Engineer: The target is a ubiquitin-like domain-containing protein from the 50 kb inversion clade.

Target sequence: MKNNMATTTIAGHKRKSPPDDVCTDVDLSISFQDGNKLFFKVKQNLEFFKVFRDFCNRKKLEYETLKFIHEGTEVKGRQTPKMLNLENGAEIFAVRSQVGGGVSY

Starting nanobody: EVKLVESGGGLVQPGGSLRLSCAASGFTFSLATMGWYRQTPGKQRDLVADINENGIIFYGDSVKGRFTISRDNTKNTVYLQMNSLKPEDTAVYYCARIIELGDGLLYYWGQGTQVTVSS

Predicted starting complex, target first:
């Protein structure tokens, strides 16, 4: 595949559309405790809870017992790669949250 | 009933590329998890990649980002783009429909297509 240097010199006042028929994805990895990574490619607008459930199913883990961390910040299930501006190669770490549920009387 | 027909295999030199196709019928393709596996003689089938109905792609242990799985739900077809091929990629490649059953998996396999990477 040839490098495409500045062959698309954008001139003037009109916004050029990139090829927009390609769904934008991001490559990411998720690991649990011991560093074994599972590699995923996901759509920028897909909510993380679907990705985390897929990870948990493959690892035989219970989603509710885990927190997912990217660069020191918890990733919430309602967030998307787009909201976090993730770049390809983003690493997410699954850790135990210590409390799986509440106690009620 | 379930039919999976692979095509696109062949002989290629190291560093080359191939695109495999799998035409599917006999089930609701858009709701299915589809995948590509490969097998060398004497070994178990290894997952290359799979893609579910949400478009989530999972890569097997043997893939380092050189291969890309994709699906076209309008053509009931799943693809495997293989770039920067190496001799160790030589294998029979199988298209699969993957069904989760409780704590196990059920597979429907195609016939396989041979990929040979050789100088």
């Amino acid at each position: 595949m040839k490098n495409n240097m500045a062959t698309t010199t954008i001139a003037g006042h009109k916004r050029k559309s990139p090829p927009d028929d390609v769904c934008t994805d991001v490559d990411l990895s998720i690991s649990f405790q011991d560093g074994n990574k599972l590699f995923f490619k996901v759509k920028q607008n897909l909510e993380f809870f679907k990705v985390f459930r897929d990870f948990c199913n493959r690892k035989k883990l219970e989603y509710e017992t885990l927190k997912f961390i990217h660069e020191g910040t918890e990733v919430k299930g309602r967030q998307t790669p787009k909201m976090l501006n993730l770049e390809n190669g983003a690493e997410i770490f699954a850790v135990r949250s210590q409390v799986g549920g509440g106690v009620s009387y | 009933e379930v039919k999976l027909v692979e095509s696109g295999g062949g002989l290629v030199q190291p560093g080359g590329s191939l695109r495999l196709s799998c035409a599917a019928s006999g089930f609701t393709f858009s709701l299915a998890t589809m995948g590509w596996y490969r097998q060398t003689p004497g070994k178990q089938r290894d997952l290359v990649a799979d893609i579910n109905e949400n478009g989530i792609i999972f890569y097997g242990d043997s893939v380092k980002g050189r291969f890309t799985i994709s699906r076209d739900n309008t053509k009931n077809t799943v693809y495997l783009q293989m770039n920067s091929l190496k001799p160790e990629d030589t294998a029979v490649y199988y298209c699969a429909r993957i069904i989760e059953l409780g704590d196990g998996l059920l597979y429907y396999w195609g016939q396989g297509t041979q990929v040979t990477v050789s100088s």

Analyst: Every structure and outcome here is a computational prediction, not an assay result.

Engineer: What does I57V do in the binder's CDR2?

Analyst: Ile57 lies against target Lys41, and their backbones share a hydrogen bond. By the model, the mutant is far less likely to bind. It has no reliable pose; the missing methyl group may help support that pairing.

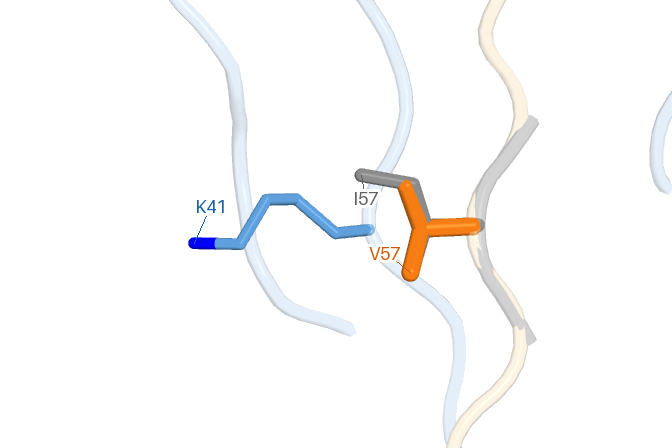
I57V overlaid on the earlier pose, with the old side chain gray, the new one orange and target Lys41 blue. Throughout, dashed lines are the polar contacts of just the one model drawn; the text counts only contacts that most of the models share.

Engineer: And F58W?

Analyst: Binder Phe58 rests on target Leu38, Phe40 and Arg58. Predicted binding becomes far less likely. The model cannot place the mutant with confidence, perhaps because the double ring is too bulky here.

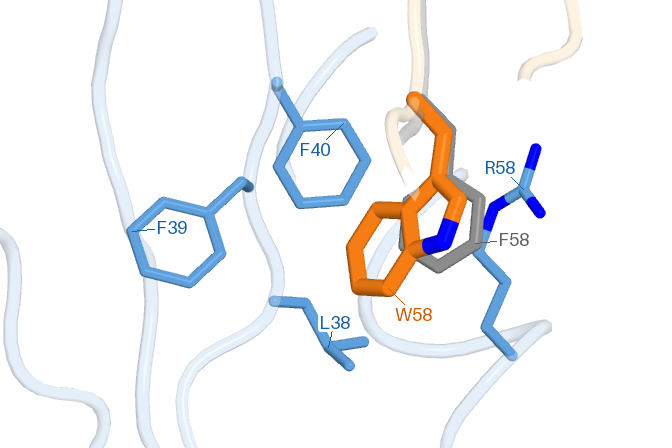
F58W overlaid on the earlier pose, beside target Leu38, Phe39, Phe40 and Arg58.

Engineer: What about F58Y, against those same residues?

Analyst: It is less likely to bind, by the model. Its placement is uncertain too, and the added hydroxyl may be awkward to bury on this partly hydrophobic patch.

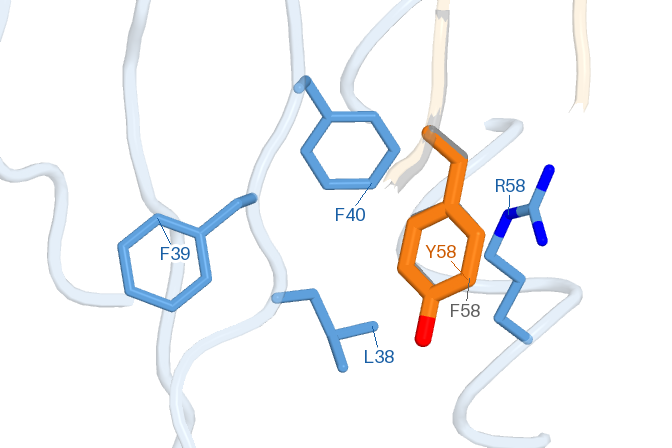
F58Y with target Leu38, Phe39, Phe40 and Arg58.

Engineer: How does N54F fare?

Analyst: Asn54, in CDR2, touches target Leu46 and Lys50. The model finds this mutant far more likely to bind, so it becomes the working design. The ring lies on Lys50, probably covering its hydrocarbon stem, and binder Glu100 gains a hydrogen bond to target Asn57.

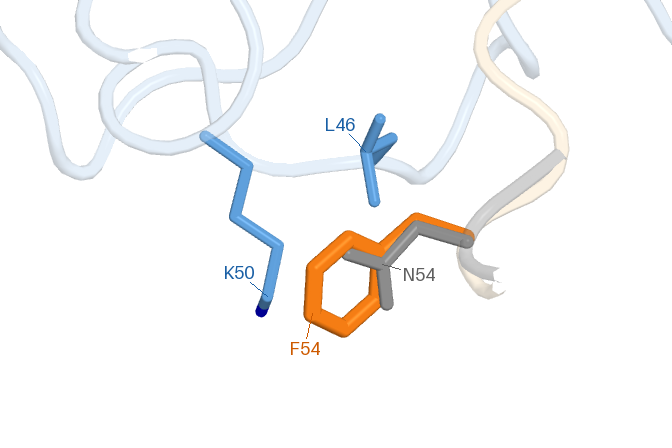
N54F with target Leu46 and Lys50.

Engineer: From there, what about F54Y+F58N+E100R+D103R?

Analyst: Binder Phe54, Phe58 and Glu100 have the contacts just described, and CDR3's Asp103 grazes target Lys60. Binding is predicted to be less likely. Tyr54 stays on target Lys50, and Asn58 hydrogen-bonds to target Arg58 and the Phe39 backbone but leaves Leu38. Binder Arg100 approaches target Arg58, so repulsion may contribute, though no change is isolated.

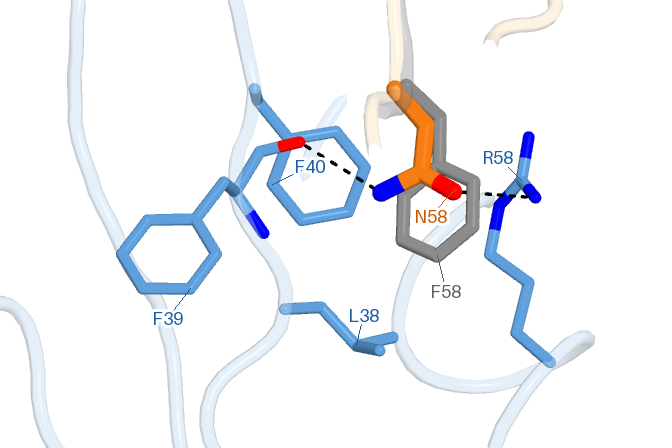
F58N with target Leu38, Phe39, Phe40 and Arg58.

Engineer: What does F58W do now that the binder has Phe54?

Analyst: It again replaces the ring on target Leu38, Phe40 and Arg58, and is far less likely to bind in the model. No dependable pose emerges, suggesting Phe54 cannot offset the extra bulk.

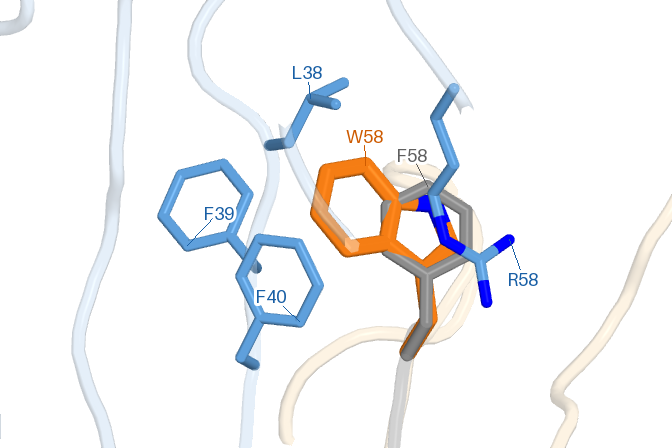
F58W superimposed on the earlier pose, near target Leu38, Phe39, Phe40 and Arg58.

Engineer: And F54D+F58L+I99L+D103G?

Analyst: This replaces the binder's rings on target Lys50 and the Phe40 patch, Asp103 near target Lys60, and CDR3's Ile99, which has no lasting contact. The model rates it less likely to bind. Binder Asp54 forms a salt bridge with Lys50, and Leu58 keeps the patch while adding target Phe39. An exposed charge pair may be worth less than ring packing, but the changes cannot be separated.

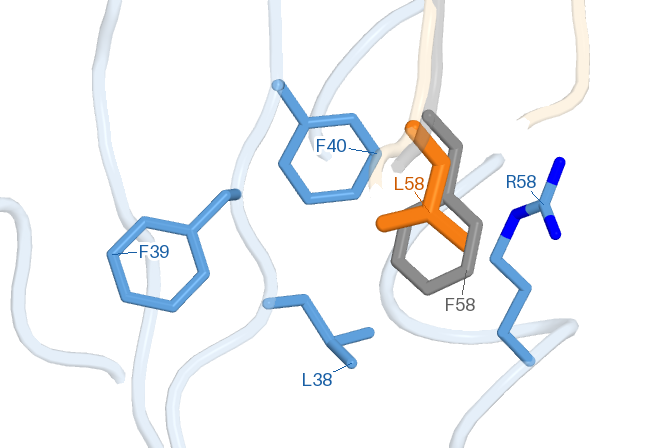
F58L with target Leu38, Phe39, Phe40 and Arg58.

Engineer: What about D50T+G55R+I56D+F58E, all in CDR2?

Analyst: Binder Asp50 pairs with target Arg58, which Phe58 also touches, and Gly55 skims target Lys41. Ile56 nestles among target Phe40, Val42, Leu46, Lys50 and Val51. Predicted binding is far less likely, with no trustworthy pose. Burying acids on hydrophobic surface while losing a salt bridge is probably costly.

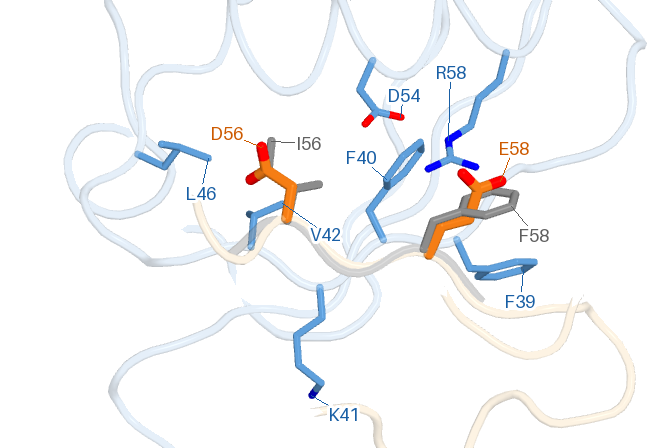
I56D+F58E overlaid on the earlier pose, with target residues including Phe40, Val42, Leu46 and Arg58.

Engineer: And N52T+F54Y+F58A+E100R?

Analyst: CDR2's Asn52 brushes target Asp54; the others meet target Lys50, the Phe40 patch and Asn57. By the model, this mutant is far less likely to bind. Its pose is unresolved. Alanine may leave a cavity, though any of the changes could contribute.

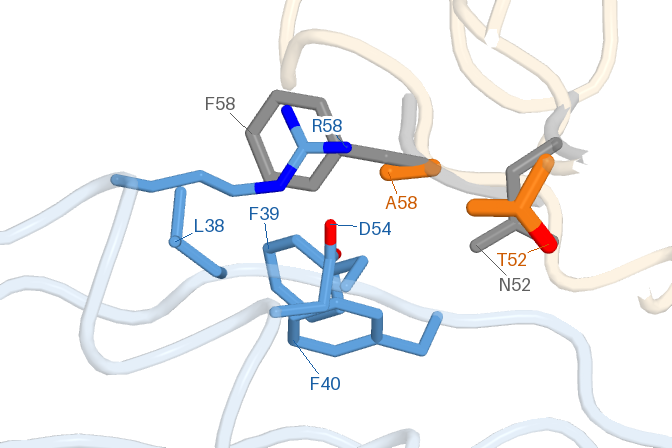
N52T+F58A with target Leu38, Phe39, Phe40, Asp54 and Arg58.

Engineer: What about N52S alone, at that light contact with target Asp54?

Analyst: The model makes binding far less likely. Serine holds no steady contact, and binder Ile56 loses target Val42. Asparagine may help shape CDR2, since its own contact hardly explains so large an effect.

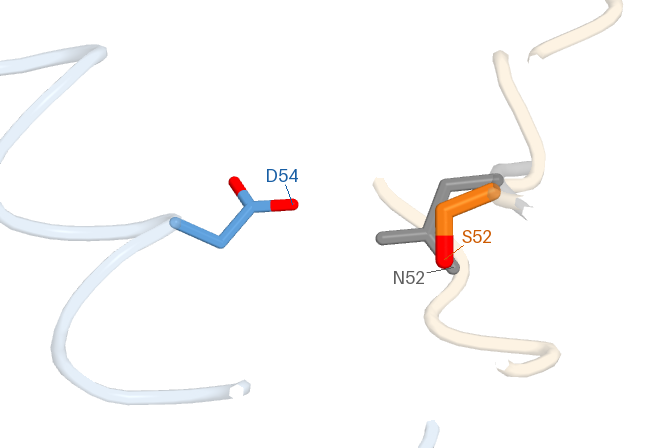
N52S with target Asp54.

Engineer: What does G102R do?

Analyst: Gly102 sits in CDR3 with no persistent target contact. The mutant is more likely to bind, by the model, and becomes the working design. Arginine finds no steady partner either, so the contacts leave this unexplained.

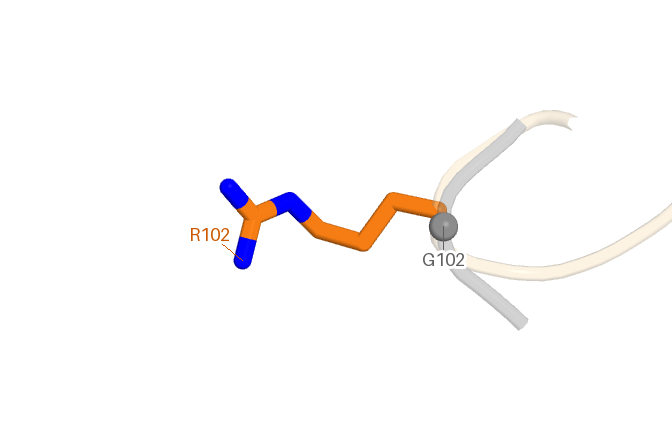
G102R, with no target residue close enough to draw.

Engineer: With that in place, what about F58R?

Analyst: It removes the ring lying on target Leu38, Phe40 and Arg58. Binding is far less likely in the prediction, and no convincing pose appears. A positive charge probably suits neither the hydrophobic residues nor the target's arginine.

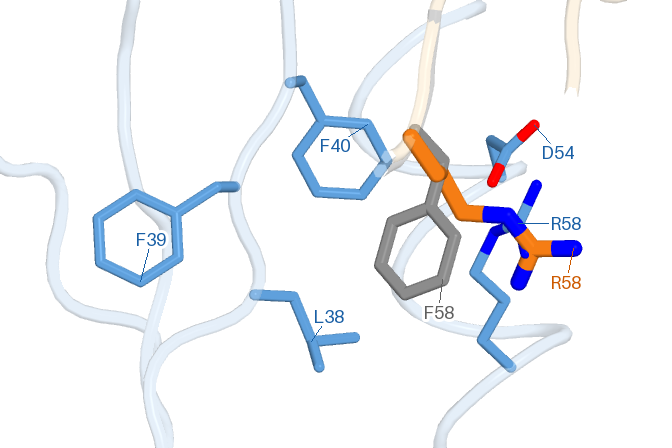
F58R overlaid on the earlier pose, near target Leu38, Phe39, Phe40, Asp54 and Arg58.

Engineer: And D50W+I57K+F58W+E100Q?

Analyst: The old residues engage target Arg58, Lys41, the Phe40 patch and Asn57, respectively. The model rates the mutant far less likely to bind and cannot position it reliably. F58W alone is damaging in earlier backgrounds; losing the salt bridge and putting lysine beside Lys41 may add to that.

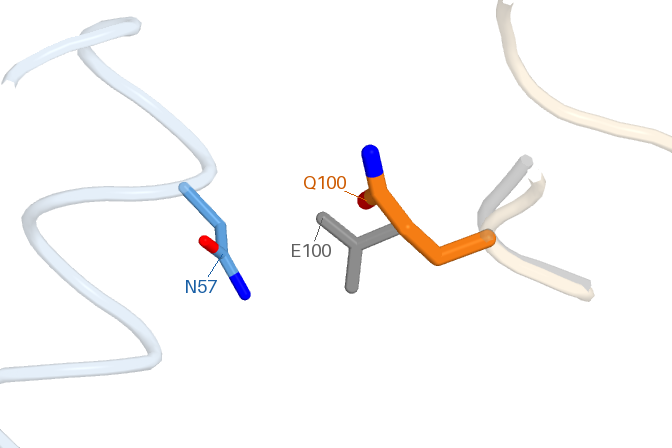
E100Q overlaid on the earlier pose, beside target Asn57.

Engineer: What happens with F54N, restoring the starting residue?

Analyst: In the working design, Phe54 covers target Leu46 and Lys50. Without it, predicted binding is far less likely. Asparagine keeps only Lys50 and the pose moves, supporting a role for hydrophobic coverage here.

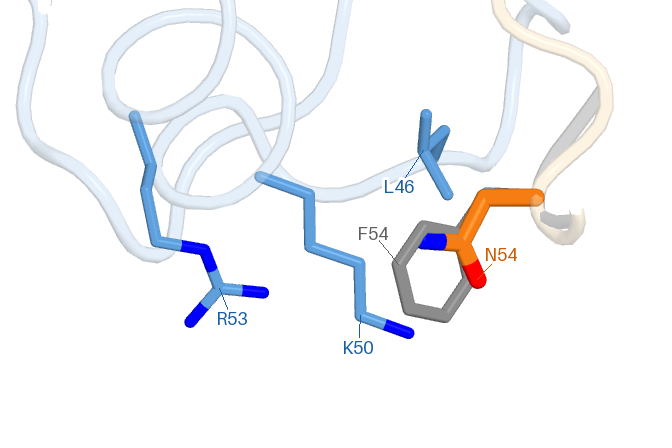
F54N with target Leu46, Lys50 and Arg53.

Engineer: And F54I, against the same pair?

Analyst: It is less likely to bind, by the model, a milder drop than with asparagine. Isoleucine touches target Lys50 but not Leu46. It is hydrophobic, but may lack the ring's reach and flat face.

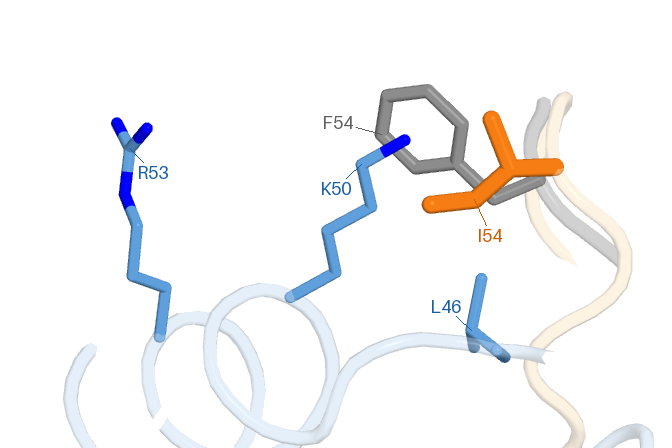
F54I with target Leu46, Lys50 and Arg53.

Engineer: How about I57D?

Analyst: Binder Ile57 has packing and a backbone hydrogen bond with target Lys41. The model finds binding far less likely. Both contacts persist, but binder Tyr59 loses Lys41 and Phe54 loses target Leu46. No salt bridge appears; taken with valine, this suggests isoleucine's hydrophobic shape matters.

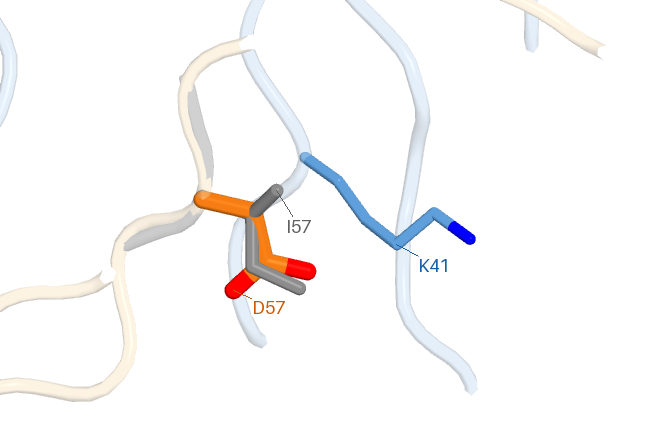
I57D with target Lys41.

Engineer: What does E100F do in CDR3?

Analyst: Glu100 leans on target Asn57 and hydrogen-bonds to it. This mutant is predicted more likely to bind and is carried forward. The pose shifts, with the ring against target Asn57 and Arg58. Broader packing on that helix plausibly outweighs the lost bond.

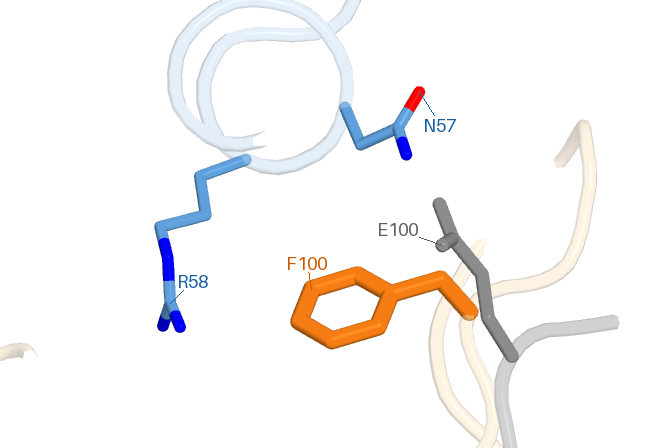
E100F with target Asn57 and Arg58.

Engineer: And G55L+I56L+F58V+L105D?

Analyst: Binder Gly55 skims target Lys41, Ile56 now meets target Leu46, Lys50 and Val51, and Phe58 covers its usual patch. CDR3's Leu105 has no stable contact. By the model, the mutant is more likely to bind, making it the working design.

Leu55 reaches target Lys43, and Leu56 fits among target Phe40, Val42, Leu46, Val51 and Asp54. Val58 retains target Phe40 and Arg58, while Asp105 forms a salt bridge with target Lys60. Binder Asn52 loses a hydrogen bond to target Asp54. Repacking and the charge pair may both help, but no single change can take the credit.

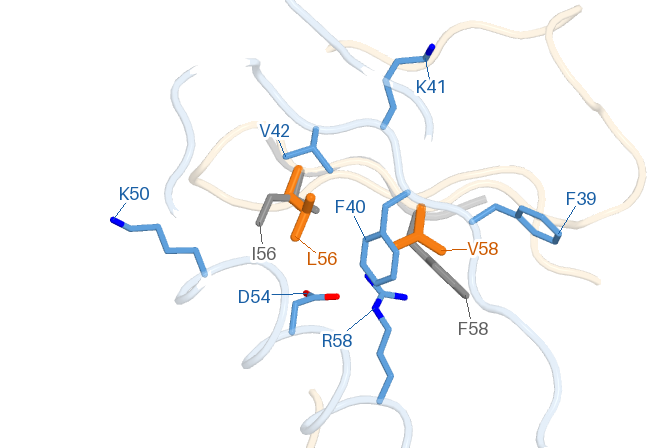
I56L+F58V with target residues including Phe40, Val42, Asp54 and Arg58.

Engineer: What about L56F, in that cluster around target Val42 and Val51?

Analyst: Predicted binding is far less likely. The ring gains target Lys50 but loses Phe40, and the pose moves, with binder Phe54 leaving target Leu46 and Leu55 leaving target Lys43. Phenylalanine is probably too large for a site that accepts leucine or isoleucine.

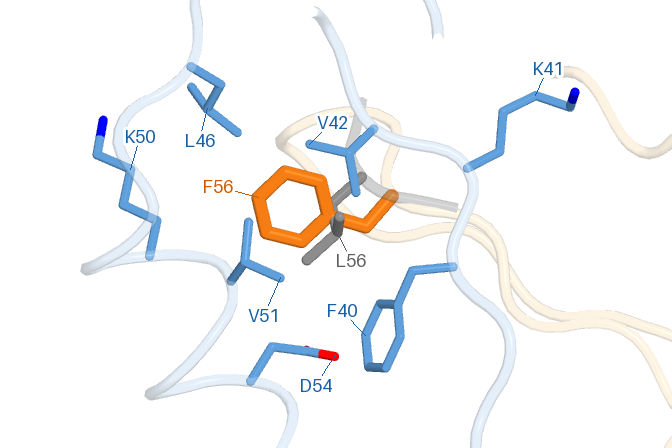
L56F with target residues including Phe40, Val42, Leu46, Lys50 and Val51.

Engineer: Which design ranks highest overall?

Analyst: The one carrying N54F+G55L+I56L+F58V+E100F+G102R+L105D. By the model, it is far more likely to bind than the start, and its interface is confidently predicted.

Its sequence: EVKLVESGGGLVQPGGSLRLSCAASGFTFSLATMGWYRQTPGKQRDLVADINEFLLIVYGDSVKGRFTISRDNTKNTVYLQMNSLKPEDTAVYYCARIIFLRDGDLYYWGQGTQVTVSS

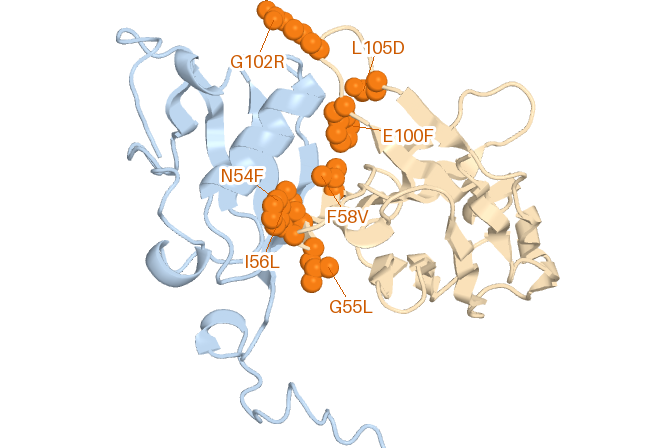
The whole final complex, with the target pale blue, the binder pale orange and side chains that differ from the start as orange spheres.

Engineer: What does this target want from a binder?

Analyst: The predictions favor a CDR2 running along the target's strand, with binder Ile57 and Tyr59 bonding backbone to backbone with target Lys41 and Phe39. Around that, they favor phenylalanine at binder position 54, a leucine-sized aliphatic residue at 56 and a hydrophobic one at 58: phenylalanine, or valine alongside Leu55, Leu56 and Asp105.

Binder Asp50 and Asp105 pair with target Arg58 and Lys60, though neither is examined alone. In CDR3, the model prefers Phe100 against target Arg58 and, for unclear reasons, Arg102, while Leu101 adds a backbone hydrogen bond to target Lys60.

On the binder, the predictions argue against serine in place of Asn52, asparagine or isoleucine at 54, phenylalanine at 56, valine or aspartate at 57, and tryptophan, tyrosine or arginine at 58.